Interviewer: We have an 85-residue minibinder, and its target is Killer protein from Pseudomonadota.

The target sequence: MIKSFRHKGLKRFYATGSTAGIQPDHAGKLRMQLAALDTASSVEDMDIPGFRLDPLKGKDKGRWSIRVNGNWRMTFEFRDGNAYILDYEDYH

The starting design: MKVERKSKNFWFVTIQSNTVRNPKDAVEEAIEFASKYFGVERKEIEVRKAELFIDGGKAEFDVVLKIPKGRKILVTINIPIELVQ

This is the structural model for those sequences.
Amino acid sequence: MIKSFRHKGLKRFYATGSTAGIQPDHAGKLRMQLAALDTASSVEDMDIPGFRLDPLKGKDKGRWSIRVNGNWRMTFEFRDGNAYILDYEDYH
Amino acid sequence: MKVERKSKNFWFVTIQSNTVRNPKDAVEEAIEFASKYFGVERKEIEVRKAELFIDGGKAEFDVVLKIPKGRKILVTINIPIELVQ
Repeated sequence: MIKSFRHKGLKRFYATGSTAGIQPDHAGKLRMQLAALDTASSVEDMDIPGFRLDPLKGKDKGRWSIRVNGNWRMTFEFRDGNAYILDYEDYH
Repeated sequence: MKVERKSKNFWFVTIQSNTVRNPKDAVEEAIEFASKYFGVERKEIEVRKAELFIDGGKAEFDVVLKIPKGRKILVTINIPIELVQ
């Protein structure tokens, strides 16, 4: 279950469907990724072809990344069946 | 109708509809699909989320379902935007 967001535009998109705070052409992929994350029981449930699930390192140790499109990533912490501090970032 | 199994326990389903007009109809359509396709009873189907997305003159209802044995379904129902109530 998704519990919290760092990125306000992603939170608005999740809560209301508004694309005002995200790249509109990412909407389809983000909907699929958010649905998977909201229903995930463990982080391994996010190991879906095309998502490129990766653990982050360094200052972001304990977070995970999935690929939205191009250099864009959704990042999050996952523990006890819940996702926390979702972010939506351009990794150029 | 397109049914894609994205992983062991995650399905993505796309339905075209001329009769769904609102979230309540979309939820009922998604529940009926899941009950029939997966052979589960309606009481076993948990609706996690239902949301309308409008983009470029298209309307799409997303219904997120959980069903027994850890299975999850995103049902996306495409409708003509002029039908949205």

How does the design sit on the target?

Designer: Every structure and change in binding here is computed, not measured. The binder lays a sheet across a largely helical surface. Its Lys6, Phe10, Phe12, Val64 and Leu74 cover a patch formed by target Met32, Ala35 and Ala36. Binder Phe53 lies against target Phe13, Gly17 and Arg31, and binder Glu60 and Asp62 form salt bridges with that arginine. Other charged side chains reach target Tyr14, Thr16, Asp38, Thr39 and Asp45. Each variant is compared with the incumbent, the best design so far.

Interviewer: Tell me what F10V does to affinity for the target.

Designer: Binder Phe10, on strand 2, rests against target Met32, Ala35 and Ala36. The edit sharply lowers predicted affinity. The variant cannot be placed reliably on the target, so its contacts are unknown. Valine is probably too short to cover the nonpolar surface that the ring spans.

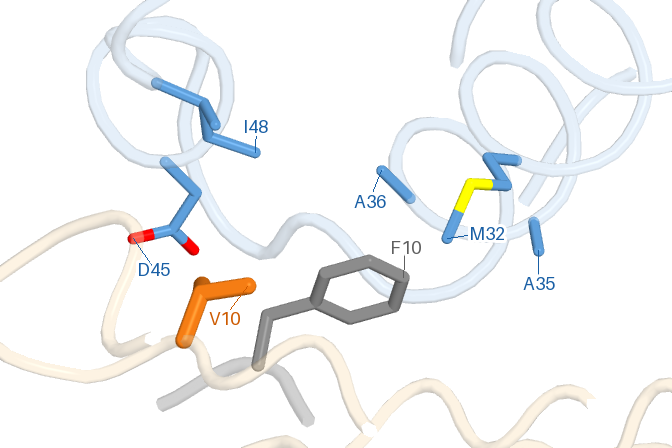
F10V beside target Met32, Ala35, Ala36 and Ile48, with the old side chain gray, the new one orange and target residues blue. Only one of the repeated predictions is pictured each time, with dashes for its possible hydrogen bonds; only those that persist from model to model count as bonds in the text.

Interviewer: Does F53Q affect how the binder binds?

Designer: Binder Phe53, on strand 3, contacts target Phe13, Gly17 and Arg31. With glutamine, predicted binding weakens greatly, and no dependable complex emerges. A flexible, polar amide is presumably a poor substitute for a flat ring lying against an aromatic residue, a glycine and an arginine.

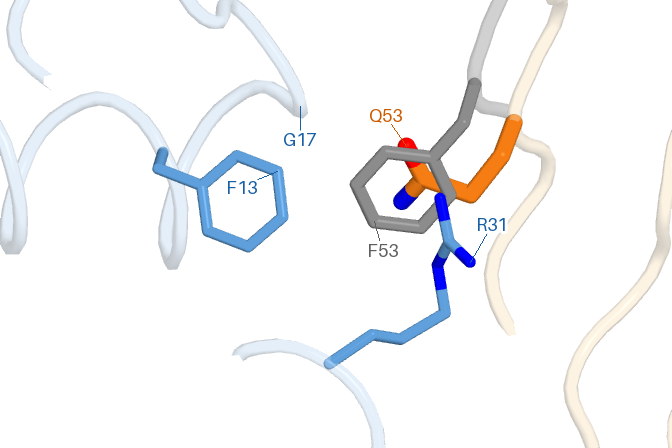
F53Q with target Phe13, Gly17 and Arg31.

Interviewer: I'm worried L52S might wreck binding. Should I be?

Designer: Binder Leu52, on strand 3, only grazes target Thr16 and Gly17. Binding is predicted to worsen, though less severely than with the previous edits, and the bound arrangement becomes uncertain. Such faint contacts don't explain that. The leucine may support the binder's own fold in a way small, polar serine cannot.

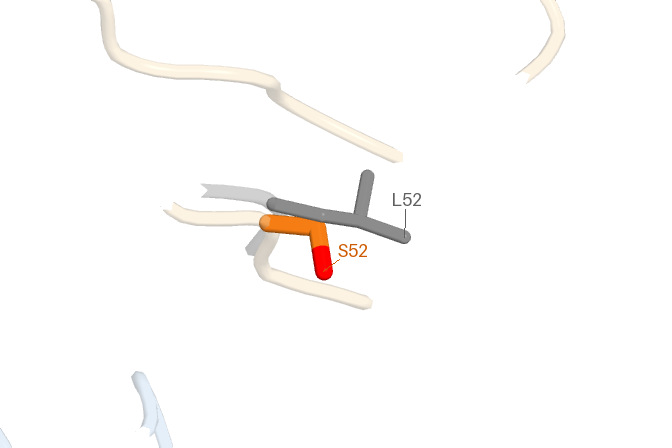
L52S, with no target residue close enough to be drawn.

Interviewer: How does the D62E variant compare with the incumbent in affinity?

Designer: Binder Asp62, on strand 4, forms a salt bridge with target Arg31. The variant is predicted to fall far short, with no trustworthy placement on the target. Glutamate keeps the charge but adds a methylene, which suggests that the position of the carboxylate matters.

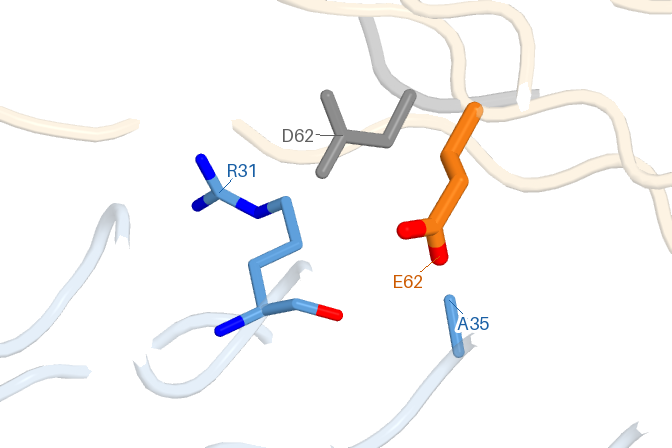
D62E with target Arg31 and Ala35.

Interviewer: Does E51V favour or disfavour binding?

Designer: Binder Glu51, on strand 3, leans on target Thr16. The edit strongly favours predicted binding, and this variant becomes the incumbent. Val51 only brushes target Tyr14, Thr16 and Gly17, so new contacts don't account for the gain. Valine suits a strand and may steady it, and removing a charge with no partner on the target may make this surface easier to bury.

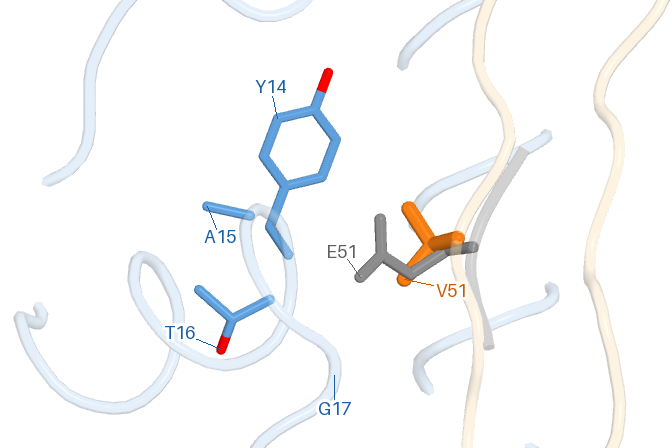
E51V with target Tyr14, Ala15, Thr16 and Gly17.

Interviewer: With E51V carried forward, what does T76V do to affinity?

Designer: Binder Thr76, on strand 5, is just within reach of target Arg31. Predicted affinity drops steeply. Valine makes similarly faint contact, and binder Lys72 gains a hydrogen bond to the backbone of target Thr39, so the contacts leave the loss unexplained. The two side chains are close in shape, so the hydroxyl may matter beside the charged arginine.

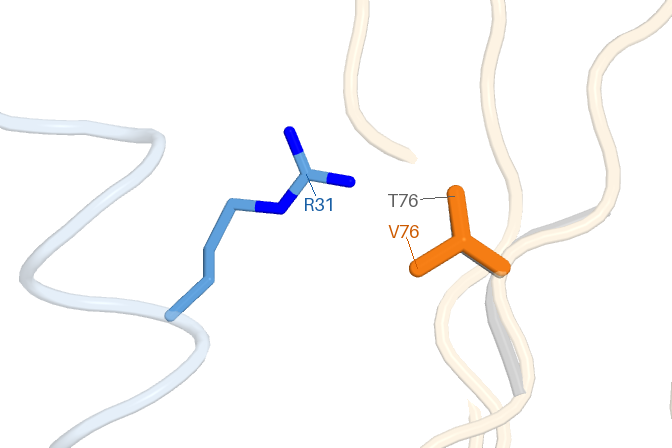
T76V with target Arg31.

Interviewer: Tell me whether K49I affects binding.

Designer: Binder Lys49, on strand 3, lies along target Tyr14 and hydrogen-bonds to its backbone. Modelled binding becomes much weaker, and the binder's position is no longer well defined. Isoleucine offers nonpolar surface, but the site probably needs the lysine's reach and its hydrogen-bond donor.

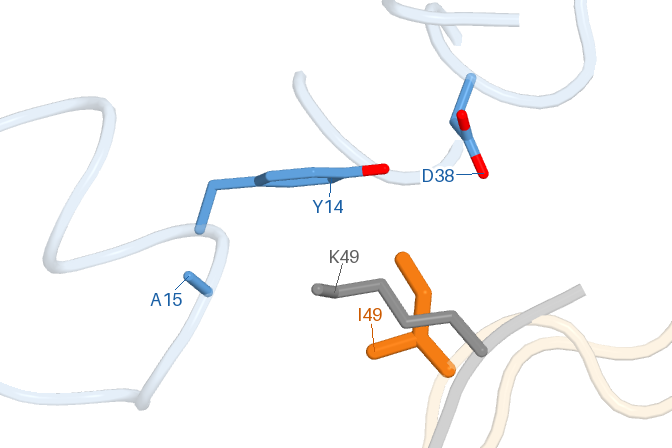
K49I with target Tyr14, Ala15 and Asp38.

Interviewer: Should I worry about F53Q now that the binder carries Val51?

Designer: In this incumbent, binder Phe53 still meets target Phe13, Gly17 and Arg31. Yes, binding is again predicted to be far worse, with no reliable picture of the complex. Whatever Val51 contributes nearby, it apparently cannot make up for the ring.

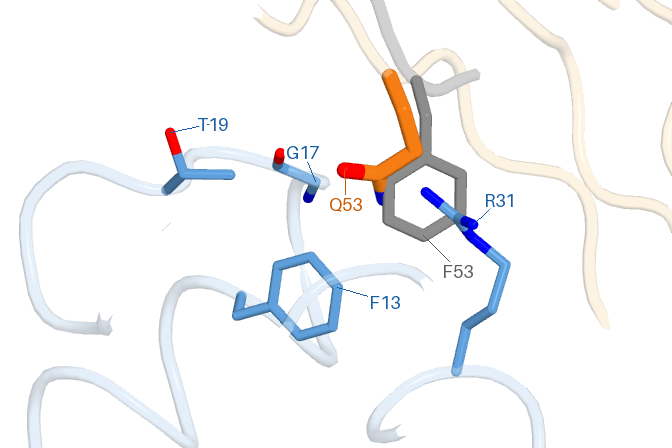
F53Q with target Phe13, Gly17, Thr19 and Arg31.

Interviewer: How does F53I compare with the incumbent?

Designer: It swaps the ring against target Phe13, Gly17 and Arg31 for a branched hydrocarbon. Its predicted affinity falls far short. Binder Ile53 keeps only the Phe13 contact, and binder Phe10 loses target Met32 and Ile48. Binder Val51 settles against target Thr16 and binder Lys72 hydrogen-bonds to the backbone of target Thr39, without rescuing the variant. Being hydrophobic seems insufficient at position 53.

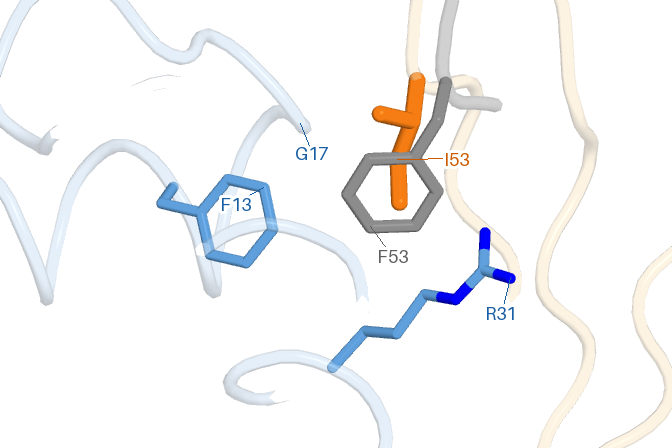
F53I with target Phe13, Gly17 and Arg31.

Interviewer: Comment on whether F53V favours or disfavours binding.

Designer: A still smaller side chain replaces the ring beside target Phe13, Gly17 and Arg31. That heavily disfavours predicted binding. Binder Val53 scarcely reaches Phe13 and Gly17. Binder Val51 gains contact with target Thr16, but binder Lys6 and Phe10 both lose target Met32. The ring may help seat the whole sheet, as well as filling its own site.

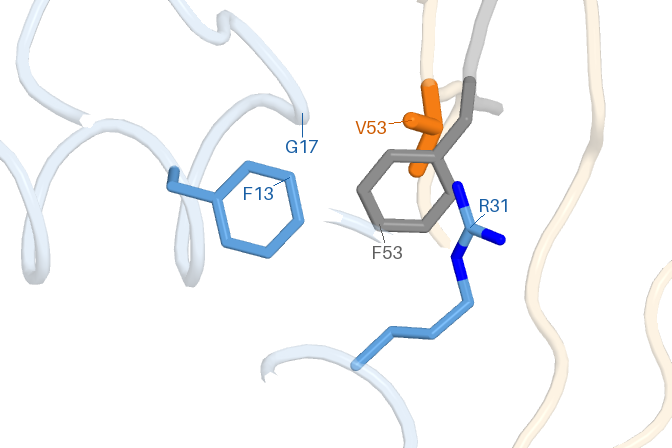
F53V with target Phe13, Gly17 and Arg31.

Interviewer: What does K66N do to affinity?

Designer: Binder Lys66, on strand 4, rests on target Thr39. The edit lowers computed affinity by a wide margin. Asparagine only skims that threonine, although binder Lys72 picks up a hydrogen bond to its backbone. Lysine's long stem probably supplies useful packing, and its charge may suit a region holding target Asp38 and Asp45.

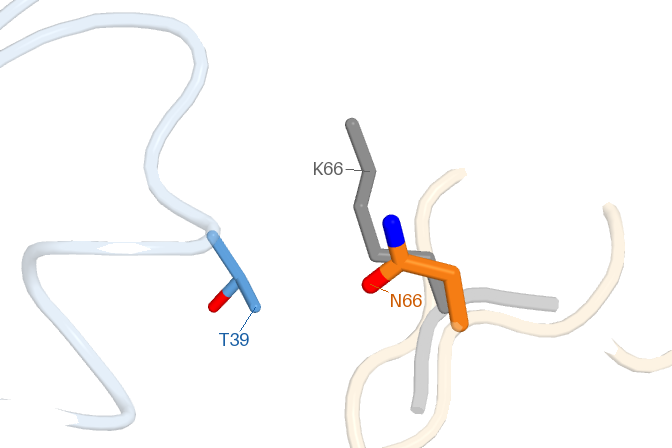
K66N with target Thr39.

Interviewer: Does D62N change how the binder binds?

Designer: Binder Asp62 pairs its charge with target Arg31. With asparagine, predicted binding weakens greatly. The amide touches and hydrogen-bonds to that arginine, but the salt bridge is gone. Binder Lys6 and Phe10 also lose target Met32, and binder Lys66 loses target Thr39. Taken with D62E, this suggests the site needs both aspartate's charge and its length.

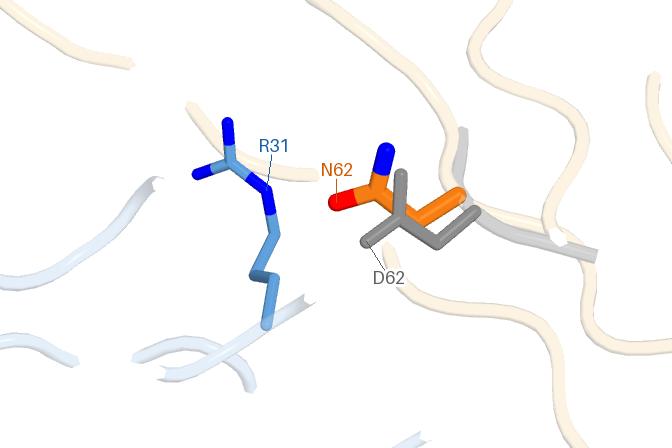
D62N with target Arg31.

Interviewer: I'm concerned E60L might harm binding. Should I be?

Designer: Binder Glu60, on strand 4, makes the other salt bridge to target Arg31. Yes, binding is predicted to worsen. Leucine lies against the arginine and binder Thr76 gains a hydrogen bond to it, while binder Phe10 loses target Met32 and Ile48. Those neutral contacts with the arginine probably replace only part of what the charge pair provides.

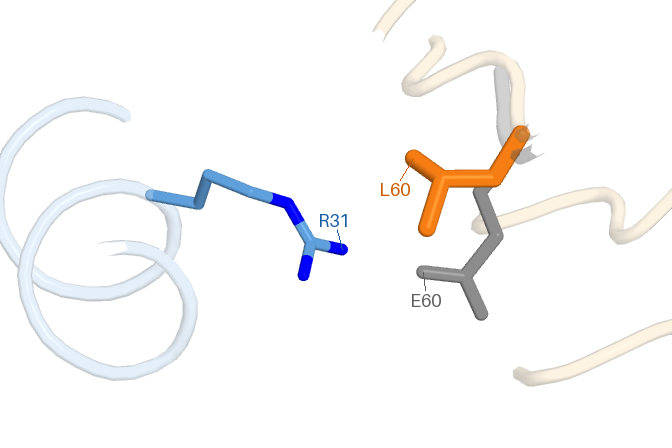
E60L with target Arg31.

Interviewer: I would like to know how R48F compares with the incumbent.

Designer: Binder Arg48, on strand 3, forms a salt bridge with target Asp38 and a hydrogen bond to its backbone. The variant falls short in predicted affinity. Phenylalanine contacts target Met1, Asp38 and Thr39 but makes neither polar interaction, and binder Val64 loses target Ala35. Covering an acidic residue with a nonpolar ring is a plausible cost.

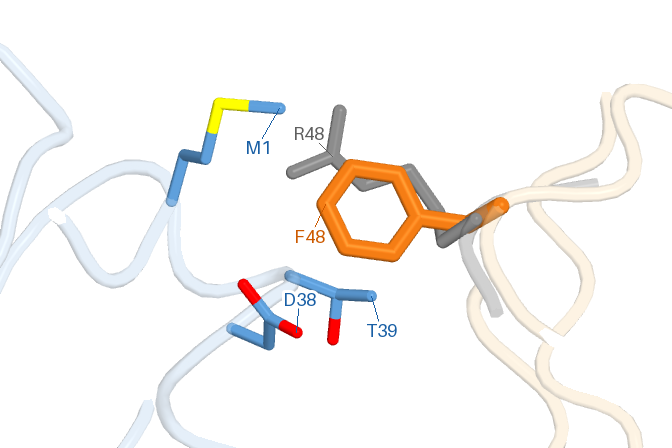
R48F with target Met1, Asp38 and Thr39.

Interviewer: Is K49R favourable or unfavourable for binding?

Designer: Binder Lys49 touches target Tyr14 and hydrogen-bonds to its backbone. The edit favours predicted binding, so it joins E51V in the incumbent. Arginine makes the same kinds of contact, which leaves the reason open. It retains the reach and donor ability that isoleucine lacks, and its flat guanidinium group may fit beside the tyrosine better than lysine's amine.

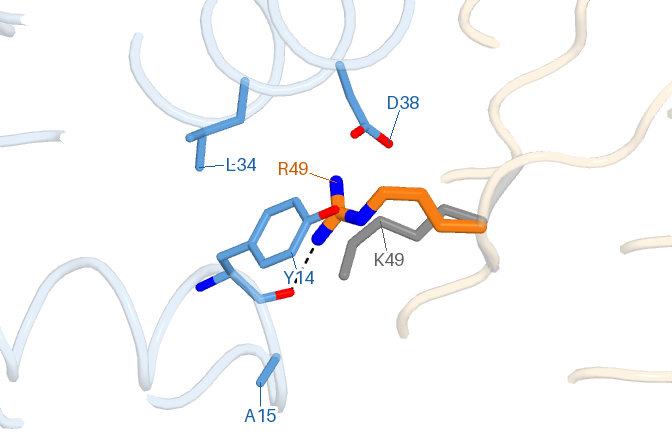
K49R with target Tyr14, Ala15, Leu34 and Asp38.

Interviewer: On that incumbent, tell me what F53S does to affinity.

Designer: Binder Phe53 still spans target Phe13, Gly17 and Arg31. Serine lowers predicted affinity drastically. It hydrogen-bonds to the backbone of Gly17 but gives up the ring's packing. Binder Val51 now meets target Thr16, binder Asp62 and Leu74 press against target Arg31, and binder Lys6 loses target Met32. As with glutamine, isoleucine and valine, the likely deficit is a broad aromatic face.

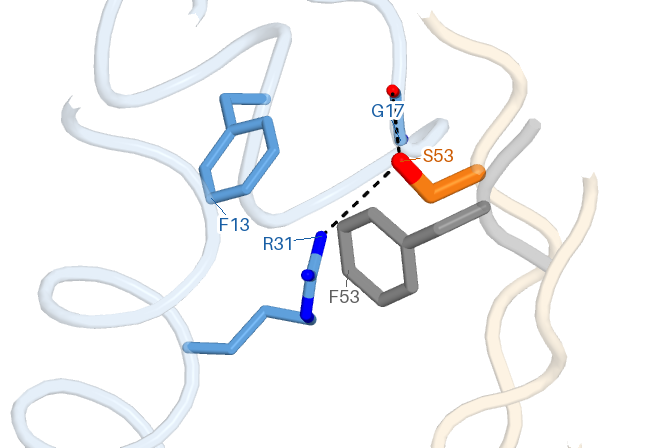
F53S with target Phe13, Gly17 and Arg31.

Interviewer: Does K72R affect binding?

Designer: Binder Lys72, on strand 5, lies against target Thr39 and forms a salt bridge with target Asp45. Predicted binding improves, and the edit is carried forward with E51V and K49R. Arginine hydrogen-bonds to target Thr39 and to the backbones of target Ala36 and Asp45, while nestling against target Thr39, Ala40 and Asp45. Binder Asn9, in a loop, also gains a hydrogen bond to that aspartate. This wider network probably outweighs the salt bridge it replaces.

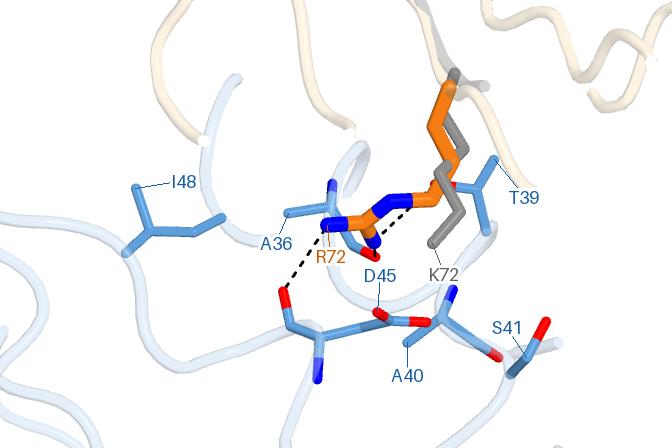
K72R with target Ala36, Thr39, Ala40 and Asp45.

Interviewer: Should I worry that R48H might spoil binding?

Designer: In this incumbent, binder Arg48 touches target Met1, Asp38 and Thr39 and hydrogen-bonds to the backbone of Asp38. No, predicted binding stays about the same, and the incumbent stands. Histidine keeps only the Thr39 contact, so the arginine's other contacts seem to add little here.

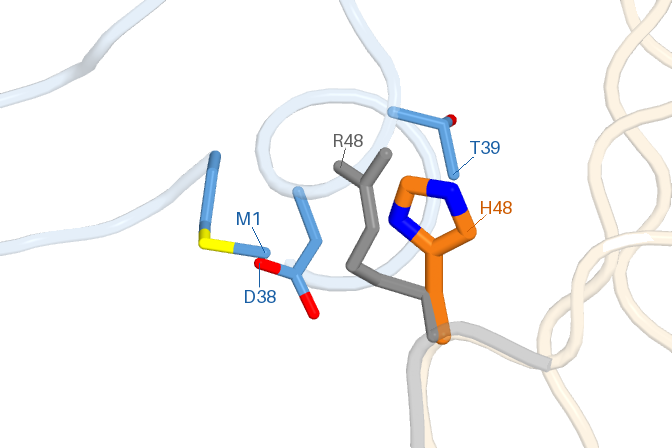
R48H with target Met1, Asp38 and Thr39.

Interviewer: How does R48K compare with the incumbent in affinity?

Designer: It replaces the same arginine beside target Met1, Asp38 and Thr39. Its predicted affinity closely matches the incumbent's, so the edit is not kept. Lysine touches only Thr39, and binder Arg72 loses target Ala40. With histidine and lysine tolerated, polarity may matter more here than a particular contact, although the phenylalanine comparison involves an earlier incumbent.

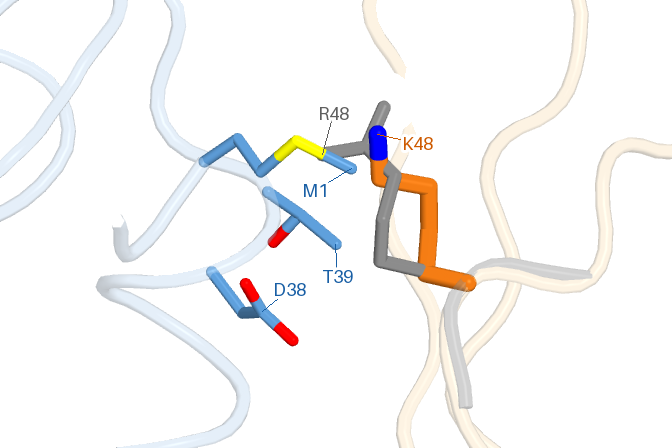
R48K with target Met1, Asp38 and Thr39.

Interviewer: Which design is best overall?

Designer: E51V+K49R+K72R. It is predicted to bind far better than the starting design, and its interface is modelled with confidence.

Its sequence: MKVERKSKNFWFVTIQSNTVRNPKDAVEEAIEFASKYFGVERKEIEVRRAVLFIDGGKAEFDVVLKIPKGRRILVTINIPIELVQ

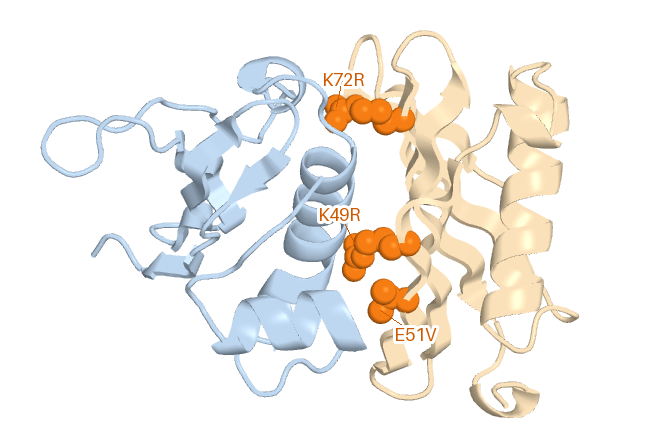
The whole final complex, with the target pale blue, the binder pale orange and the side chains of E51V+K49R+K72R as orange spheres.

Interviewer: What does this target want from a binder?

Designer: The predictions favour aromatic anchors on the sheet: binder Phe10 over target Met32, Ala35, Ala36 and Ile48, and binder Phe53 against target Phe13, Gly17 and Arg31. They also favour acidic partners for that arginine, with glutamate at binder position 60 and specifically aspartate at 62.

Around those anchors, they favour long, basic side chains on the binder: arginine at 49 for the backbone of target Tyr14, lysine at 66 against target Thr39, and arginine at 72 to link target Ala36, Thr39 and Asp45. Binder position 51 does much better with valine than glutamate, while 48 accepts arginine, histidine or lysine.

They argue against shrinking either anchor, neutralising either acid, shortening the side chain at 49 or 66, or putting phenylalanine at 48. They also favour keeping binder Leu52 and Thr76, since even a residue that hardly meets the target can matter to predicted binding.